# Designing a minibinder against an AbiEii/AbiGii family toxin

The target was a nucleotidyl transferase AbiEii/AbiGii toxin family protein from an uncultured Roseobacter sp.

Target sequence: MPECTFWEKATAIHAYCLKGTFCGGGRCARHWYDLDCLDCIAIASEAIVDCRLAEDFANHKQHFFRETDQDGNVINCQAAVSGALYLIPSGEALEALTHDYQRMREAGLLQSDVLSFDTPIERTSNPQDRANAAHN

Starting binder: SLRRELQLYGFNQESIKNYFLDGVDFEDPKYKELEKRIDKTADDLFRIFEKNILGDDSLSYEERSKKSIELLLIVKAKMQEIINEEFA

Computed backbone of the complex, before any changes:
Amino acid sequence: MPECTFWEKATAIHAYCLKGTFCGGGRCARHWYDLDCLDCIAIASEAIVDCRLAEDFANHKQHFFRETDQDGNVINCQAAVSGALYLIPSGEALEALTHDYQRMREAGLLQSDVLSFDTPIERTSNPQDRANAAHN
Amino acid sequence: SLRRELQLYGFNQESIKNYFLDGVDFEDPKYKELEKRIDKTADDLFRIFEKNILGDDSLSYEERSKKSIELLLIVKAKMQEIINEEFA
């Protein structure tokens, strides 16, 4: 279901931003591309207004796919779906993601017409702000 | 009900893949085989869920929910075993 896919991508991004750089990882960078695609076809807007789905999703993910941030605190998926969504990487994390995204493009793991990583990153503040505003 | 169960099912497959594959270097020579094994396990989850949970008309919503959670835990354990075998 595309609304669950939006929240899966959004909470995966949220977790990455809170954990910082992952060793050996590169697949994560595609989630920003996928999130942008879901927003372009209005799936993000539909997911954002479905508060019960977002809550059920967050409870499920937090319980079965627990992750911790760089300080060892459990990443709060409920906060992500209820007004504290954080989708914008910066600094060294952004550099690592940009590099990994380019490697994915060169390896043929993304669609042939994909844009540079700058484009989904620049657009990410829009669904972040809409999600956070809808739940405040 | 059925729509909601289908939504949770889709989440389970995607969440499982992301949890186990997001940190793996996709340029690692083992990546293609690992991805195939993870995808096959996710497909096996879908077939079991469709047959034994959605296809069993005698189950209440609560029973379907409980069985879905039990199945998720089994598949998660199988995927962790696959990861451990590839990187042992």

All structures and binding effects here were predicted by computation, and none was measured.

## The binder's aromatic contacts and target Arg27

The first trial changed binder Gln7 to Phe, Phe26 to Trp and Leu73 to Trp. Gln7 had touched target Met1 and Cys4, Phe26 had nestled among target Gly26, Arg27, Arg103, Met104 and Leu109, and Leu73 had no consistent partner. The prediction suggested much poorer binding. No reliable complex emerged, and any of the three bulkier side chains could have been responsible.

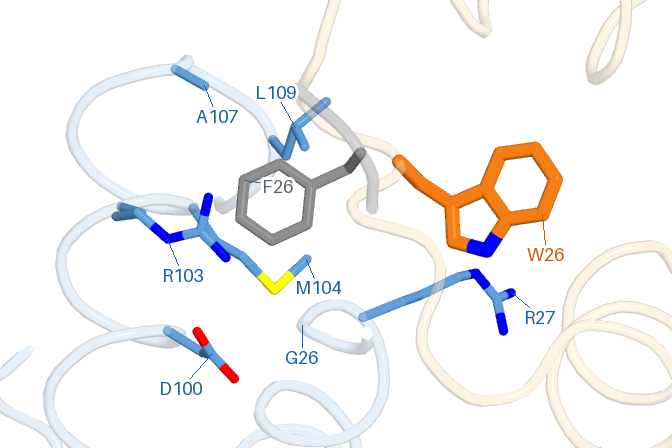
Phe26 to Trp on the parent's pose near target Arg27, Arg103 and Met104, with the old side chain gray, the new one orange and target residues blue. These views use one predicted model apiece and draw its polar contacts as dashes; the discussion ignores those that don't recur across predictions.

Next came binder Tyr19 to Phe, where the tyrosine had rested against target Phe65. Predicted binding came out weaker than for the parent sequence, the best design so far. The binder's placement became uncertain. Only a hydroxyl had been removed, so it may have mattered, though the ring contact did not explain why.

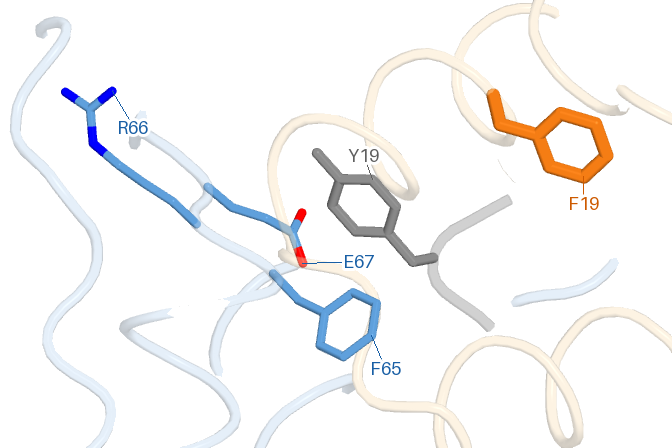
Tyr19 to Phe on the parent's pose, with target Phe65, Arg66 and Glu67.

The third trial combined binder Lys17 to Arg, Leu21 to Met and Ile69 to Ala. Lys17 had sat near the like charge of target Arg27, Leu21 against that same arginine, and Ile69 against target Phe64. These mutations left predicted binding about as it was, and the parent sequence stayed. Arg17 and Met21 only grazed the arginine, while Ala69 still reached Phe64, suggesting some tolerance at these positions.

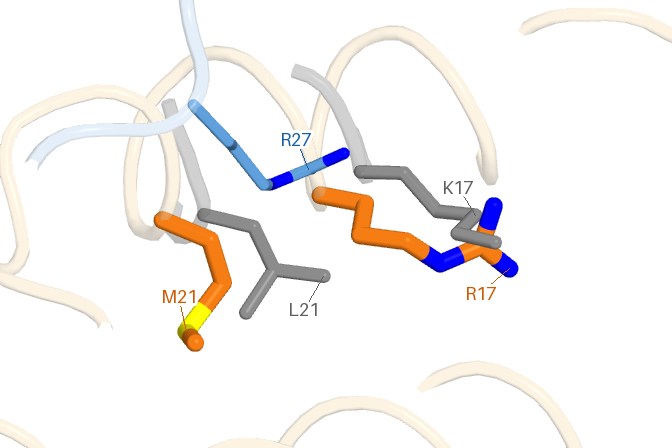
Lys17 to Arg and Leu21 to Met beside target Arg27.

## The middle of helix 1

Binder Phe11 to Leu, Glu14 to Met and Glu27 to Arg came together. Phe11 had contacted target Cys4 and Phe57. Glu14 had touched target Glu8 and formed a salt bridge with target Lys9, and Glu27 had formed one with target Arg103.

The design ended up a stronger predicted binder and became the parent sequence. Leu11 met target Leu53 and Phe57, and Met14 lay along target Thr5 and Glu8. Both salt bridges were gone, and the binder's new Arg27 faced a like charge in target Arg103. Better nonpolar packing may have outweighed those costs, but no mutation was isolated.

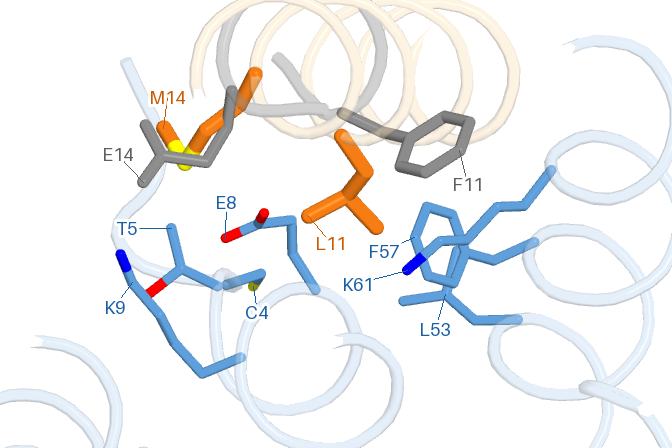
Phe11 to Leu and Glu14 to Met near target Thr5, Glu8, Leu53 and Phe57.

Binder Ser15, which touched target Glu8, was then changed to Met. Modelling suggested poorer binding. Methionine reached target Glu8, Phe57, His60, Lys61 and Phe65, but the binder shifted and its Arg4 lost a salt bridge to target Asp50. The longer side chain probably made room for itself at the expense of contacts elsewhere.

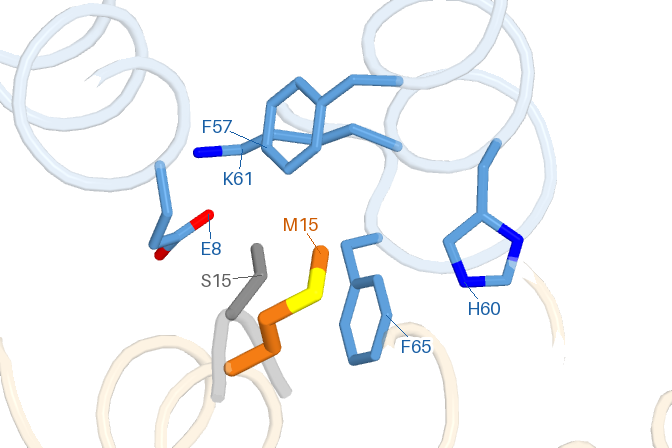
Ser15 to Met among target Glu8, Phe57, His60, Lys61 and Phe65.

## Helix 3 and the loop after helix 1

The next mutation was binder Leu73 to Asp, at a position now touching target Phe64. Predicted binding came out far weaker than for the parent sequence, with no dependable pose. Losing a nonpolar contact may have hurt in this background, though that alone hardly explained so large a drop.

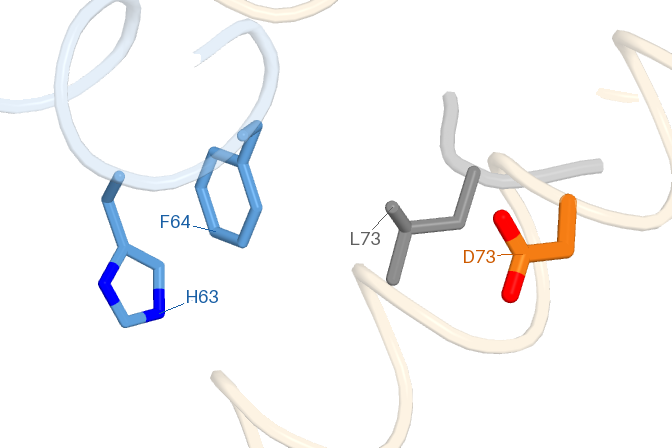
Leu73 to Asp beside target His63 and Phe64.

Binder Phe26 to Leu altered a loop residue that filled the target's Arg103, Met104 and Leu109 patch and shared a backbone hydrogen bond with target Gly25. The mutation sharply weakened predicted binding. Leucine merely brushed target Arg27, and binder Tyr31 and Glu35 lost their hold on that arginine too. The phenyl ring appeared to anchor this whole region.

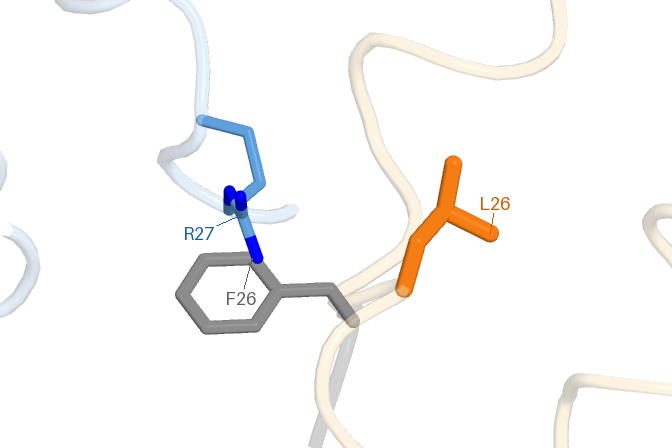
Phe26 to Leu near target Arg27, with the old binder laid onto the new pose.

## Along helix 1 and into the loop

One trial paired binder Asn12 to His with Asn18 to Ser. Asn12 had touched target Phe57 and Phe64 and hydrogen-bonded to the target's Lys61 backbone, while Asn18 had bonded to target Glu8 and touched target His31. The result was a much weaker predicted binder that could not be placed confidently. Histidine may have been too large, or serine too short to reach Glu8.

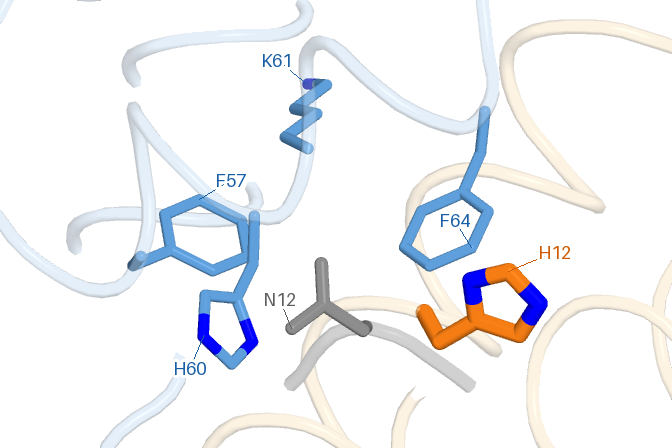
Asn12 to His on the parent's pose, near target Phe57, His60, Lys61 and Phe64.

Binder Met14 to Ile replaced the side chain lying over target Thr5 and Glu8. The calculation suggested far poorer binding and gave no trustworthy pose. Isoleucine is also hydrophobic, but it branches near the backbone and may have lacked the necessary reach and flexibility.

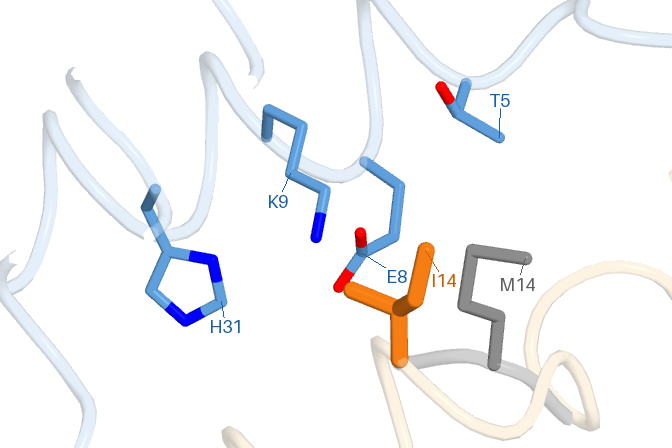
Met14 to Ile on the parent's pose, near target Thr5, Glu8 and Lys9.

With binder Ser15 to Tyr, again beside target Glu8, predicted binding came out far weaker than for the parent sequence. No convincing complex formed. Together with the methionine result, this implied little room at position 15.

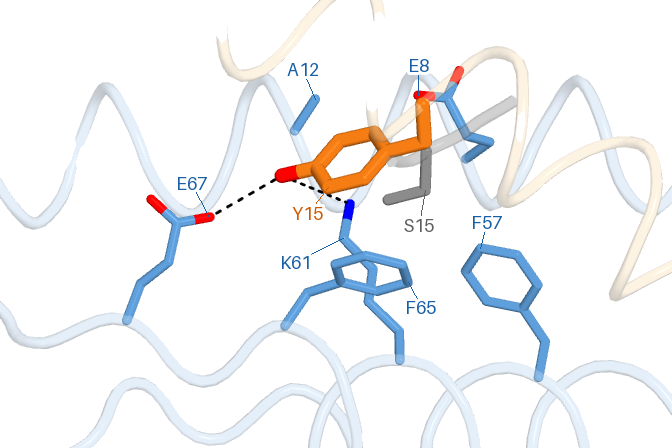
Ser15 to Tyr near target Glu8, Phe57, Lys61 and Phe65.

Binder Asp22 to Gln was tried with Val24 to Thr. Asp22 had touched target Cys28 and hydrogen-bonded to target His31, whereas Val24 had only skimmed target Gly25 and Gly26. The pair greatly weakened predicted binding. Thr24 gained a hydrogen bond to target Arg27, and Gln22 kept a backbone bond to it but lost His31. That loss was a plausible cause, though it was not tested separately.

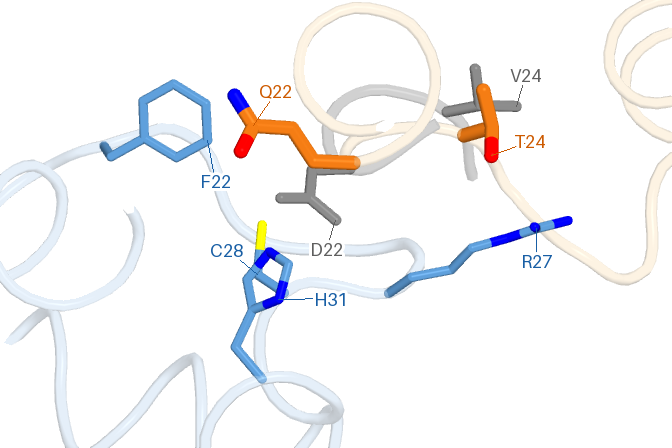
Asp22 to Gln and Val24 to Thr near target Arg27, Cys28 and His31.

Binder Gly10 to Phe then accompanied Asn12 to Ser. Gly10 had no regular partner, and Asn12 had lain by target Phe57, Lys61 and Phe64. This design ended up a stronger predicted binder and became the parent sequence. Phe10 covered target Met1, Ser12 hydrogen-bonded to target His60, and binder Asn18 regained a bond to target Arg27. The added nonpolar surface, the smaller polar residue or both could have helped.

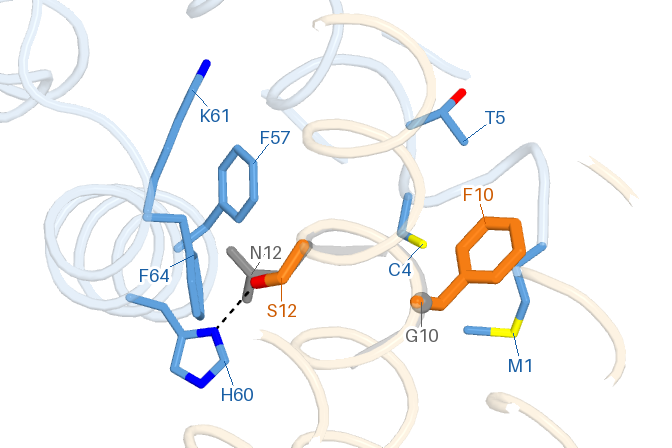
Gly10 to Phe and Asn12 to Ser near target Met1, Phe57 and His60.

## Around target Phe64

The following trial made binder Ser12 to Glu, Leu72 to Val and Leu73 to Asn. Ser12 had bonded to target His60, and both leucines had touched target Phe64. The prediction suggested much poorer binding. Glu12 kept the hydrogen bond and pressed against His60 and Phe64, Val72 stayed in contact, and Asn73 hardly reached. Binder Ile16 lost Phe64, so the mutations may have jointly disturbed packing around that ring.

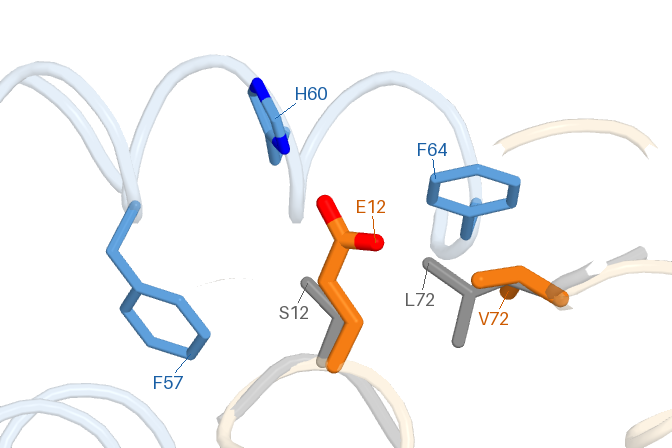
Ser12 to Glu and Leu72 to Val near target Phe57, His60 and Phe64.

Binder Ile16 to Leu changed a residue spanning target Phe64 and Phe65. Predicted binding came out about equal to that of the parent sequence, which was kept. Leu16 touched only Phe65, but binder Ser12 picked up Phe64, perhaps compensating.

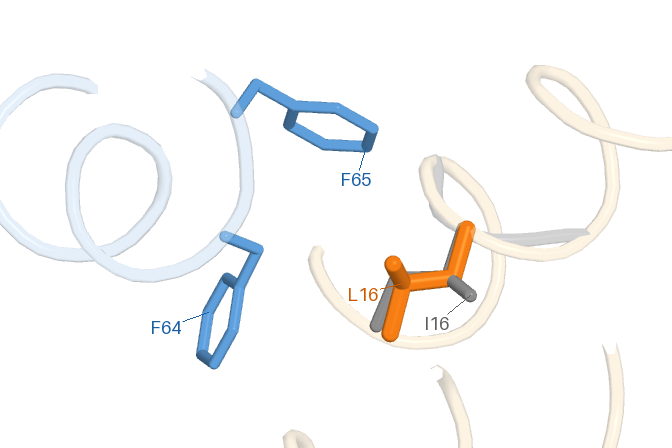
Ile16 to Leu beside target Phe64 and Phe65.

## The face of helix 1

Binder Met14 to Phe put a ring where methionine had met target Thr5 and Glu8. It severely weakened predicted binding and left the pose unresolved. As with isoleucine, hydrophobicity was apparently not enough without a slender, flexible shape.

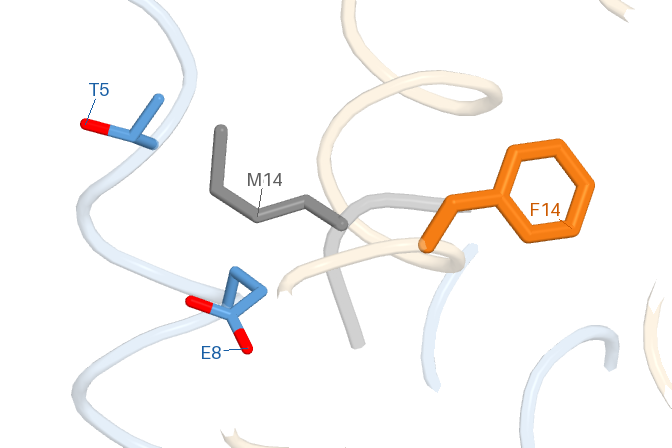
Met14 to Phe on the parent's pose, beside target Thr5 and Glu8.

Binder Leu8, lying against target Asp56 and Phe57, was mutated to Glu. The design ended up a far weaker predicted binder with no reliable placement. Glutamate would have traded nonpolar packing for a negative charge beside Asp56, a likely source of repulsion.

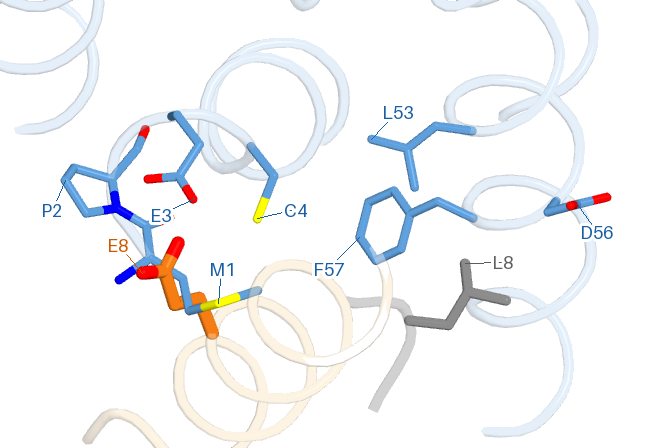
Leu8 to Glu on the parent's pose, near target Leu53, Asp56 and Phe57.

Binder Leu11 to Phe was combined with Asn18 to Asp. Leu11 had touched target Cys4, Thr5 and Phe57, and Asn18 had hydrogen-bonded to target Glu8 and Arg27. Modelling suggested much poorer binding. Phe11 lost Thr5, while Asp18 gained salt bridges to target Lys9 and Arg27 but sat near the negative Glu8. Repulsion or the ring's poorer fit may have outweighed those bridges.

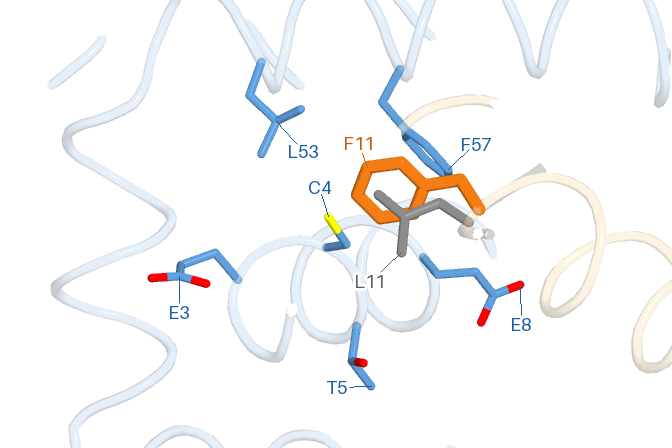
Leu11 to Phe near target Cys4, Thr5, Leu53 and Phe57.

## Helix 3 and the end of helix 1

Binder Leu73 to Asp was tried again, with Phe10 and Ser12 now present and the leucine still touching target Phe64. Predicted binding came out stronger than for the parent sequence, and the mutation was carried forward. Asp73 scarcely touched target His63 and Phe64, while binder Leu8 gained target His60 and binder Ser15 gained target Phe57. Helix 1 may have settled more closely, but the contacts did not clearly explain the reversal from the earlier attempt.

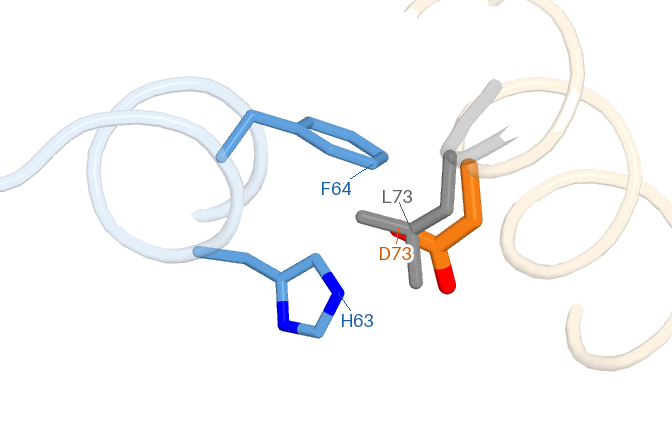
Leu73 to Asp with target His63 and Phe64.

Another trial combined binder Met14 to Lys, Leu21 to Glu and Asp22 to Thr. Met14 had covered target Thr5 and Glu8, and Leu21 had leaned on target Arg27. Asp22 had hydrogen-bonded to target Tyr16 and His31 and formed a salt bridge with that arginine. The mutations greatly weakened predicted binding, leaving no credible pose. Disrupting the Asp22 network or placing lysine near target Lys9 could each have contributed.

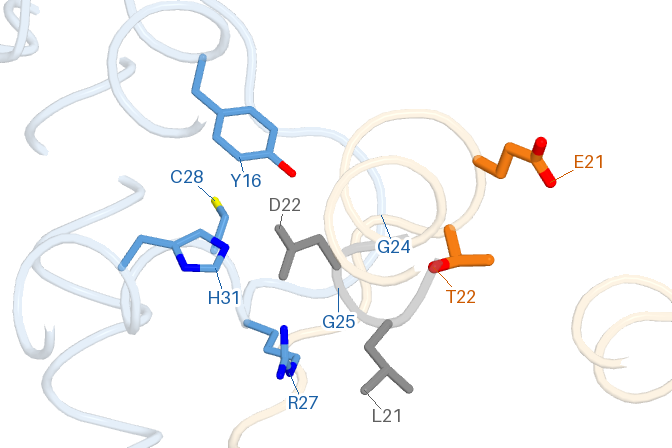
Leu21 to Glu and Asp22 to Thr on the parent's pose, near target Tyr16, Arg27 and His31.

## What the target wants from a binder

The best design carried Gly10 to Phe, Phe11 to Leu, Asn12 to Ser, Glu14 to Met, Glu27 to Arg and Leu73 to Asp. It was predicted to bind far better than the start, with a confidently modelled interface.

Final binder: SLRRELQLYFLSQMSIKNYFLDGVDFRDPKYKELEKRIDKTADDLFRIFEKNILGDDSLSYEERSKKSIELLDIVKAKMQEIINEEFA

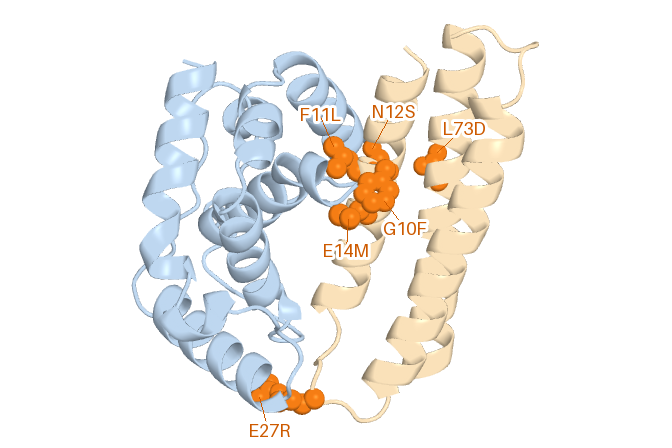
The final complex, with the target pale blue, the binder pale orange and side chains differing from the start as orange spheres.

The predictions favored a helix 1 with well-fitted nonpolar side chains: Leu8 and Leu11 against target Phe57, flexible Met14 over target Thr5 and Glu8, and Ile or Leu at position 16 against target Phe65. They also favored small Ser15, Tyr19 with its hydroxyl, and Phe26 in the target's Arg103, Met104 and Leu109 patch.

Support for binder Phe10, Leu11, Ser12, Asn18 and Asp22 came only from combined mutations. The last three supplied hydrogen bonds to target His60, Glu8 and His31, respectively. Asp73 helped only once Phe10 and Ser12 were present.

The predictions disfavored glutamate at binder position 8, branched or aromatic residues at 14, bulk at 15 and leucine at 26. Extra contacts or salt bridges were no guarantee of better predicted binding when the surrounding fit suffered.